The target was a DNA-packaging protein.

Target sequence: MITAEQLRKKMRISHAHMDDDITDNMDVARLDMGRVGIDPDRDDALTDKAVELYCKAQFDYLGKGEQFLQHYERLRDAMSMAGEYKCAGK

Starting nanobody, numbered sequentially along the chain: QVQLVESGGGLVQAGGSLRLSCAASGSIFSKNAMGWYRQAPGKQRELVAAITSRGTIVYADSVKGRFTLSRDNAKNTVYLQMNSLKPEDTAVYYCNVRSKRSYWGQGTQVTVSS

Modelled complex:
């Protein structure tokens, strides 16, 4: 599971005072995945990538927040349709 | 061990209201997102509402405007106020907290009669 420190570094933020905001947005990303039916216990490279994309969107990383949001939404929706990511059978 | 104590379910007529409560241990409560999922017979468990430790709330589209999630930090408790209840809200409601893994309450039955 990606951490706020790892994500802070991926966004090239040199100090830790944004880590509470980063953590909050990471939690929101995972809840938003849950909203569309993704299993809350699914934790792998794709869910980590979705969290990263969501946070880059919210922080407008490189001025490309809208592009990152589009990518997040496409990945989220693709995962929501895949059986291995659904809450079904849990 | 994480303990989640749910209460407040029951039988109510359509259009009525119920309030669910979930109390958690203090360190779990203060550090983690908490919320509610529900599962009706023959359906997938679905998110109803959840709140982050900083107070950001996500609602399922089907409950927006009718349900309100809140937290009471002094009591380590989240509350789900359910108004304008419909028969399709009938389900077992589960409290959830996610840290490194999900922890689930035992579930409380909500039944909405027409």
């Amino acid at each position: 599971m990606i951490t706020a420190e790892q994500l802070r570094k991926k966004m090239r933020i040199s100090h830790a005072h944004m880590d509470d905001d980063i953590t909050d947005n990471m939690d929101v990303a995972r809840l938003d995945m849950g909203r569309v039916g993704i299993d809350p216990d699914r934790d792998d490279a794709l869910t980590d990538k979705a969290v990263e994309l969501y946070c880059k969107a919210q922080f407008d990383y490189l001025g490309k927040g809208e592009q990152f949001l589009q990518h997040y939404e496409r990945l989220r929706d693709a995962m929501s349709m895949a059986g291995e990511y659904k809450c079904a059978g849990k | 061990q994480v303990q989640l104590v749910e209460s407040g379910g029951g039988l109510v007529q359509a259009g009525g209201s119920l309030r669910l409560s979930c109390a958690a241990s203090g360190s779990i409560f203060s550090k983690n997102a908490m919320g509610w999922y529900r599962q009706a017979p023959g359906k997938q468990r679905e998110l109803v509402a959840a709140i982050t430790s900083r107070g950001t709330i996500v609602y399922a589209d089907s409950v927006k405007g009718r349900f309100t999630l809140s937290r009471d930090n002094a009591k380590n408790t989240v509350y789900l106020q359910m108004n304008s209840l419909k028969p399709e809200d009938t389900a077992v409601y589960y409290c959830n907290v996610r840290s490194k893994r999900s922890y689930w309450g035992q579930g409380t039955q909500v039944t909405v009669s027409s």

All structures and binding outcomes were computed, and none was measured.

## Variant 1

With S53R and V58I in CDR2, predicted binding weakened relative to the starting design, which remained the baseline. R53 formed a salt bridge with target D27, where serine had made no steady contact. I58 kept valine's packing against target L31 but exchanged R35 for V28. These contacts did not explain the decline.

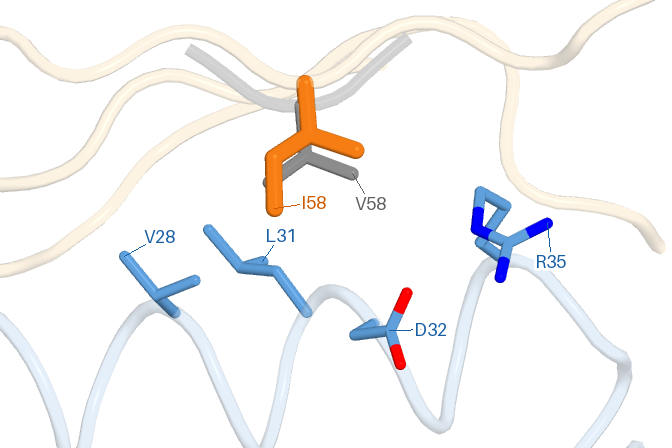
V58I beside target V28, L31, D32 and R35, with the old side chain gray, the new one orange and target residues blue. Here and below, any dashes link polar atoms that lie close in one sampled model; a bond that most other predictions lack is treated as absent in the text.

## Variant 2

Carrying T56I and R98S, the binder was predicted to bind far more loosely. Isoleucine lacked the hydroxyl that had bonded to target D24. In CDR3, serine lost arginine's hydrogen bond to the target P40 backbone, and binder S102 lost its backbone bond to target D41. Shedding these polar contacts probably contributed.

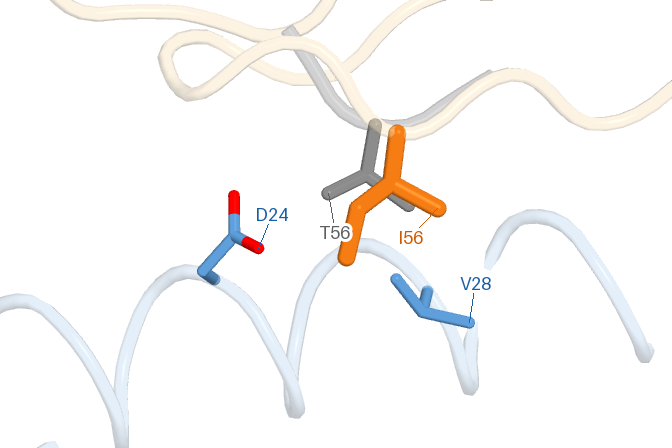
T56I with target D24 and V28.

## Variant 3

The A33G, R54L variant engaged the target more strongly in the prediction and became the baseline. In CDR1, glycine removed a marginal contact with target L31. L54 gave up arginine's salt bridge to target D21 but still rested against D24, to which binder positions 53 and 54 now made backbone hydrogen bonds. Although T56 lost its own bond to that aspartate, the CDR2 loop may have seated better.

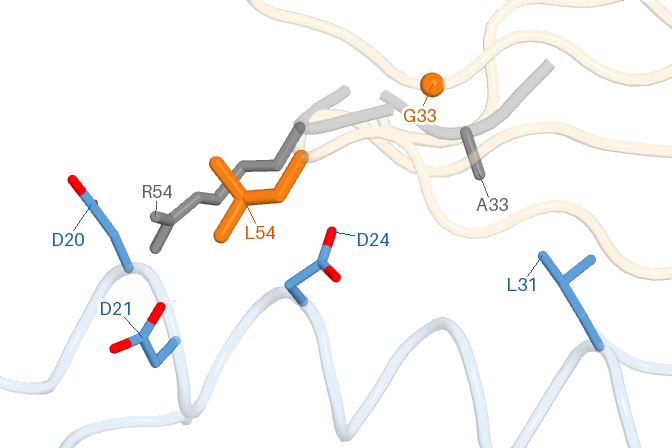
R54L and A33G with target D20, D21, D24 and L31.

## Variant 4

After T52S, R98E and R101Q, predicted binding fell sharply, and no reliable pose emerged. In the updated baseline, R98 lay against target D27 and L31 and formed salt bridges with D27 and D41, while R101 also paired with D41. Glutamate at 98 would probably be repelled there. Serine at 52 also lacked the methyl group of a threonine that had packed against target D24, D27 and V28.

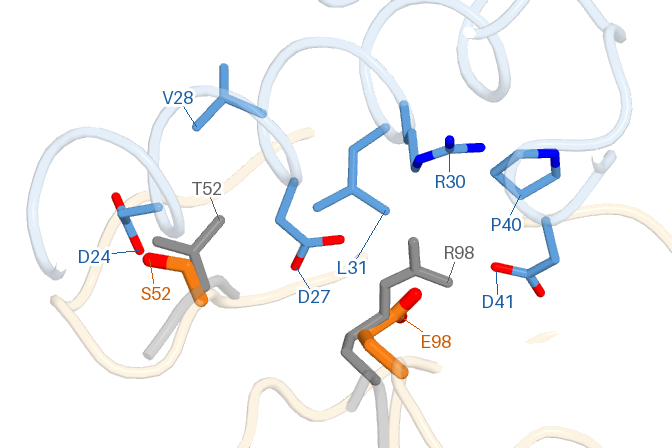
R98E and T52S laid onto the baseline pose, with target D24, D27, V28, R30, L31, P40 and D41.

## Variant 5

Given S53D, T56H and R98H, the binder was expected to bind much more loosely and could not be placed confidently. Aspartate put a negative charge where S53 had hydrogen-bonded to target D24, and histidine added bulk beside target V28. H98, shorter than arginine and mostly neutral, was unlikely to preserve its salt bridges.

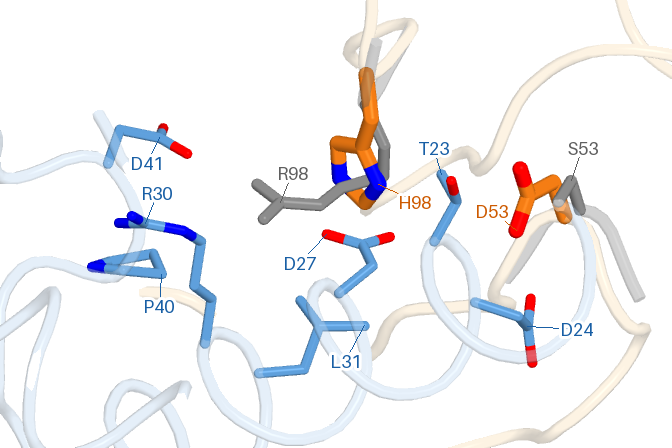
R98H and S53D laid onto the baseline pose, with target T23, D24, D27, R30, L31, P40 and D41.

## Variant 6

The T52M, T56F, R98Y variant engaged the modelled target far less strongly, with no dependable pose. Larger, nonpolar side chains replaced the threonines near target V28, removing the hydroxyl with which T52 had bonded to target D24. Tyrosine offered no positive charge to target D27 or D41.

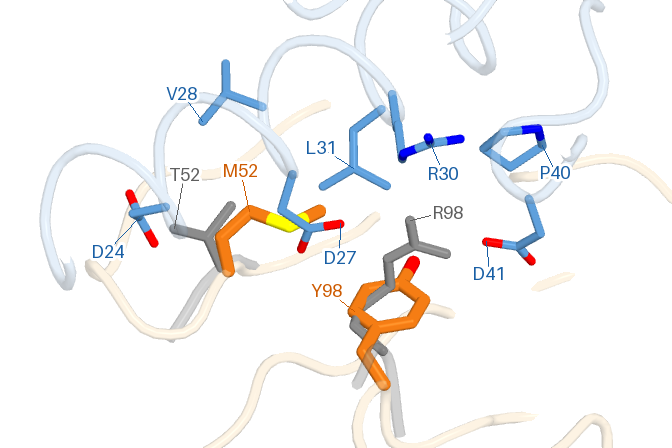
R98Y and T52M laid onto the baseline pose, with target D24, D27, V28, R30, L31, P40 and D41.

## Variant 7

With R98E and R101P, predicted binding weakened greatly and the pose was uncertain. Both arginines had paired with target D41, so the collapse, with CDR2 untouched, suggested that this acidic site needed a positive partner. Proline may also have distorted CDR3.

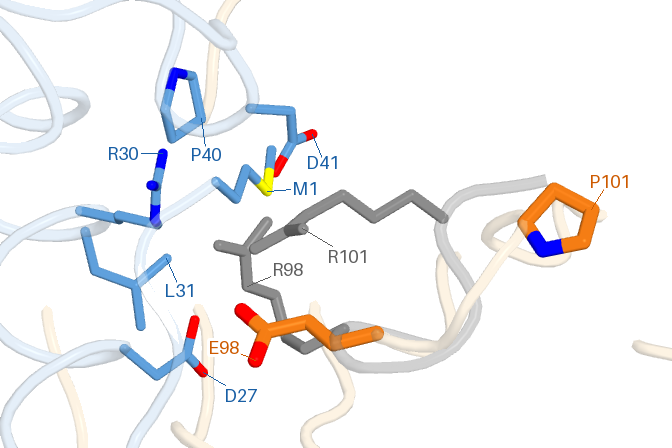
R98E and R101P laid onto the baseline pose, with target M1, D27, R30, L31, P40 and D41.

## Variant 8

Carrying L54F, V58I and S99P, the binder was predicted to bind more tightly, and all three swaps entered the baseline. F54 kept the backbone bond to target D24 while its ring extended the packing to D20 and D21. I58 added target V28 to its contact with L31, and P99 met target D27, which serine had not steadily touched. Broader packing plausibly explained the gain, though no swap was isolated.

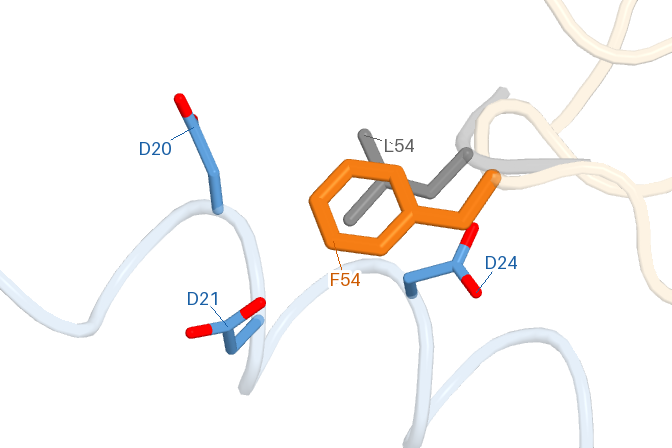
L54F with target D20, D21 and D24.

## Variant 9

The A50S, Y59H, R98H variant was computed to engage the target much less strongly and lacked a credible pose. Serine brought a hydroxyl to alanine's nonpolar contact with target L31, and histidine again displaced the salt-bridging R98. Y59 had only grazed target R35, making its replacement a less obvious cause.

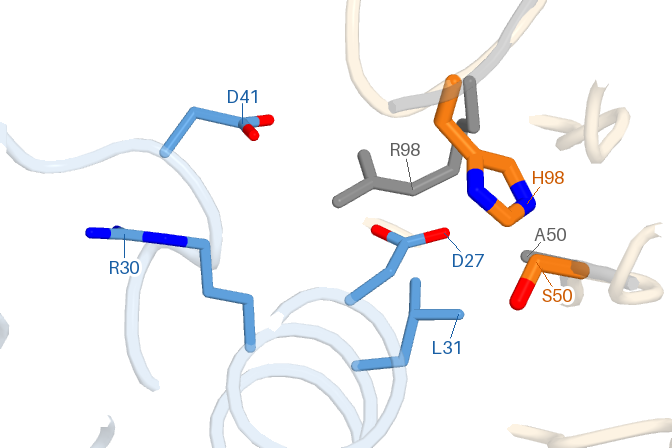
R98H and A50S laid onto the baseline pose, with target D27, R30, L31 and D41.

## Variant 10

After F54K, R98K and R101K, predicted binding dropped steeply and the pose shifted. K54 gained a salt bridge to target D20 but lost the backbone bond to D24. K98 rested on target P40 without arginine's salt bridges, and K101 only brushed target D41. Positive charge alone seemed insufficient, perhaps because lysine lacks arginine's broad, hydrogen-bonding guanidinium group.

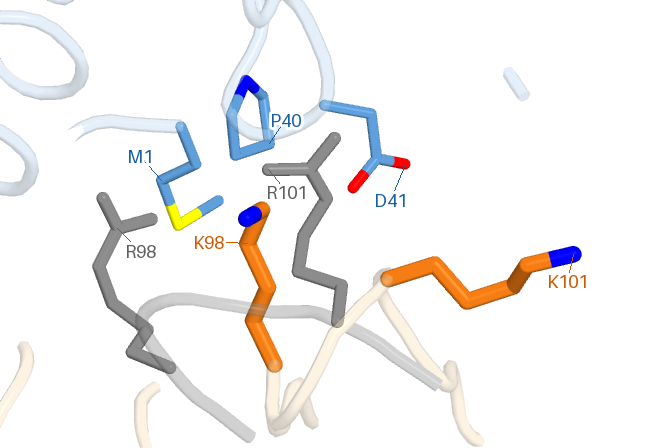
R98K and R101K with target M1, P40 and D41, the old binder laid onto the new pose.

## Variant 11

Given T52K, I58F and R98N, the binder was predicted to bind far more loosely, with no settled placement. Lysine and phenylalanine may have crowded the target helix, where T52 had bonded to D24 and I58 had fitted against V28 and L31. Asparagine lacked the length and charge of R98.

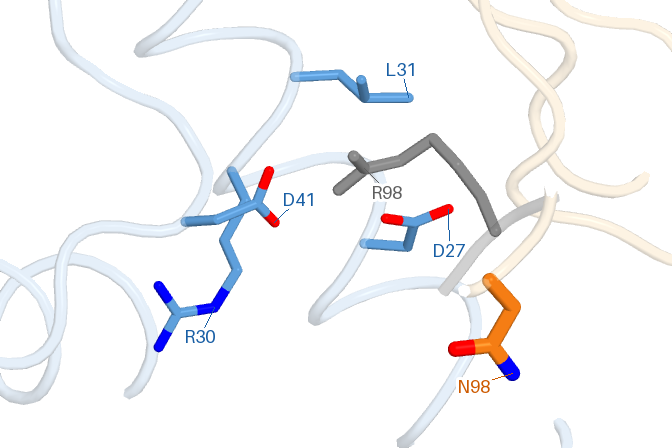
R98N laid onto the baseline pose, with target D27, R30, L31 and D41.

## Variant 12

The I58F, Y59F variant engaged the target far less strongly in the model and yielded no trustworthy pose, despite retaining R98. Y59F removed only a hydroxyl from a residue at the margin of target R35. The likelier cause was a rigid ring at 58, where isoleucine had packed against target V28 and L31.

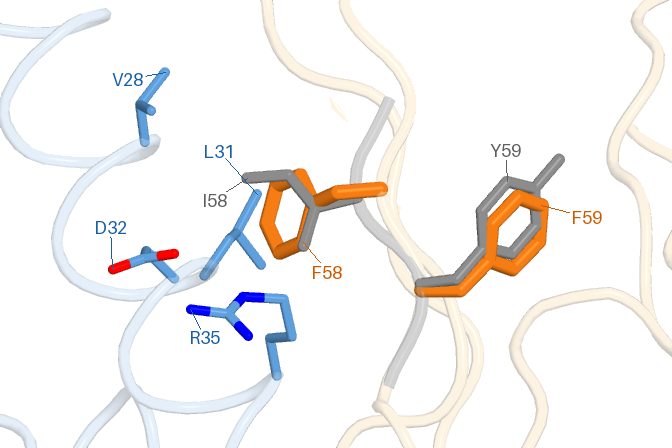
I58F and Y59F laid onto the baseline pose, with target V28, L31, D32 and R35.

## Variant 13

With S53R and S102G, predicted binding improved, and both swaps joined the baseline. R53 retained the backbone bond to target D24 and added a salt bridge to D20, while position 102 made no steady contact before or after. In variant 1, R53 had paired with target D27 instead, so its value may have depended on the surrounding residues.

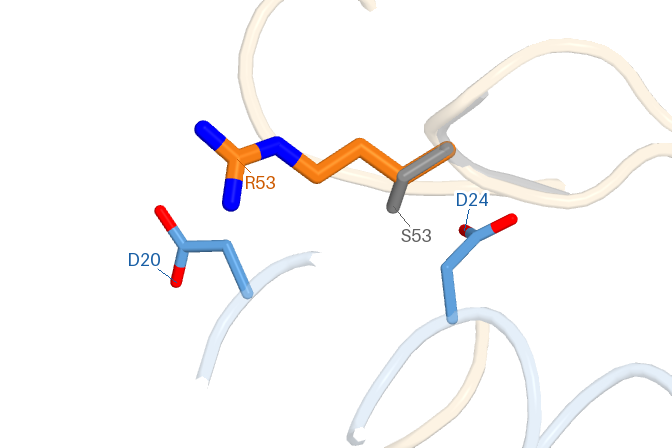
S53R with target D20 and D24.

## Variant 14

Carrying A50N and P99H, the binder was expected to bind much more loosely. N50 still touched target L31, but with a polar amide, and framework L47 lost its contact with that leucine. H99 gave up proline's packing on target D27. A new salt bridge between binder R53 and that aspartate evidently did not compensate.

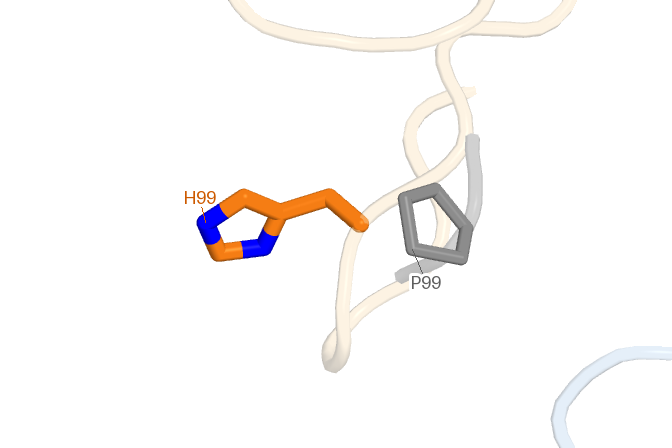
P99H, with the old binder laid onto the new pose and no target residue near enough to draw.

## Variant 15

The T52D, F54Y, R98H variant was predicted to engage the target far less strongly, and its position could not be resolved. D52 would face the like charges of target D24 and D27, while H98 again removed the bridging arginine. These changes obscured any effect of the hydroxyl added at 54, near target D20 and D21.

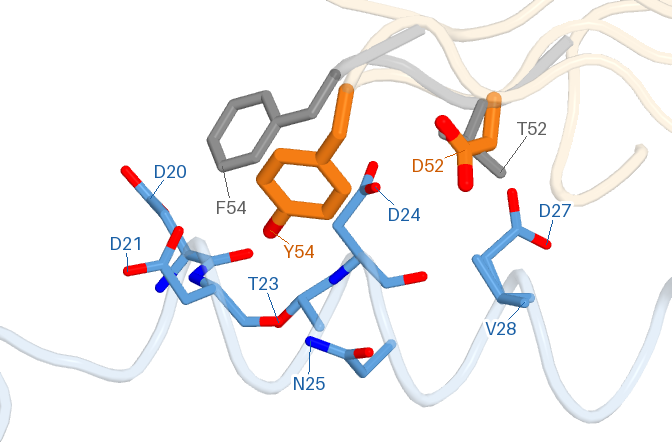
F54Y and T52D laid onto the baseline pose, with target D20, D21, T23, D24, N25, D27 and V28.

## Variant 16

After T52V, R53W and F54M, predicted binding weakened severely, leaving no convincing pose. Valine kept threonine's shape but not its ability to bond to target D24. Tryptophan could not form a salt bridge with target D20, and methionine replaced the ring covering D20, D21 and D24. The loop had probably become too nonpolar for this acidic surface.

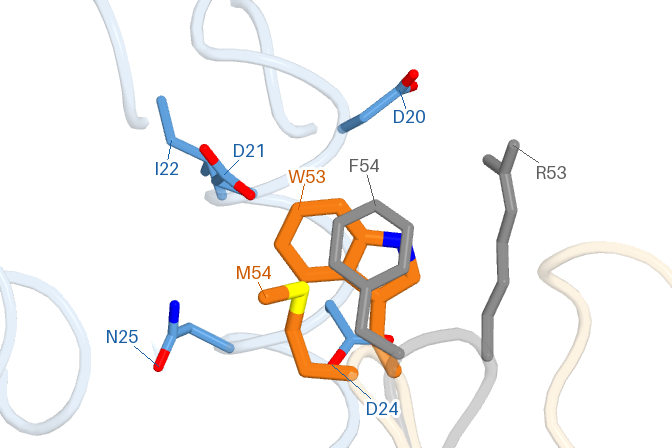
R53W and F54M laid onto the baseline pose, with target D20, D21, I22, D24 and N25.

## What the predictions favored

Variant 13 was the best design overall, carrying A33G, S53R, R54F, V58I, S99P and S102G. It had a confidently modelled interface and was predicted to bind far better than the start.

Final sequence: QVQLVESGGGLVQAGGSLRLSCAASGSIFSKNGMGWYRQAPGKQRELVAAITRFGTIIYADSVKGRFTLSRDNAKNTVYLQMNSLKPEDTAVYYCNVRPKRGYWGQGTQVTVSS

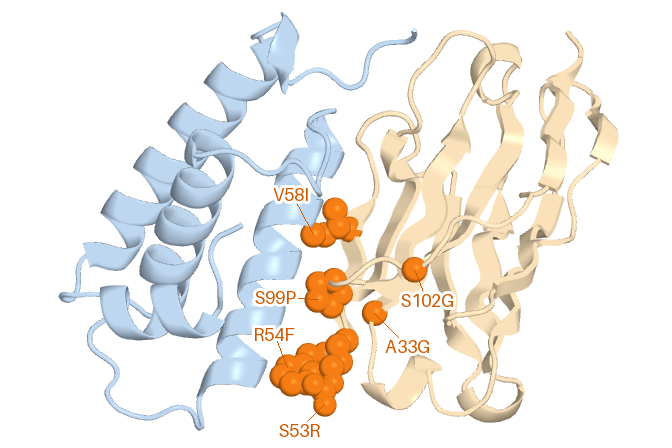
The final complex, with the target pale blue, the binder pale orange and side chains differing from the start as orange spheres.

Along the target's acidic helix, the predictions favored binder T52 hydrogen-bonding to D24, R53 reaching D20, and F54 lying across D20, D21 and D24. In CDR3, they favored R98 bridging target D27 and D41, with P99 packed against D27. Every variant that replaced R98 or T52 fared far worse, although each also carried other swaps.

At target V28 and L31, the preference was for modestly sized side chains offering nonpolar surface: binder L47, A50, T56 and I58. Framework D61 supplied a salt bridge to target R35. The predictions argued against acidic residues at 52, 53 or 98, lysines in place of the CDR3 arginines, polar groups at 50, and aromatic bulk at 56 or 58.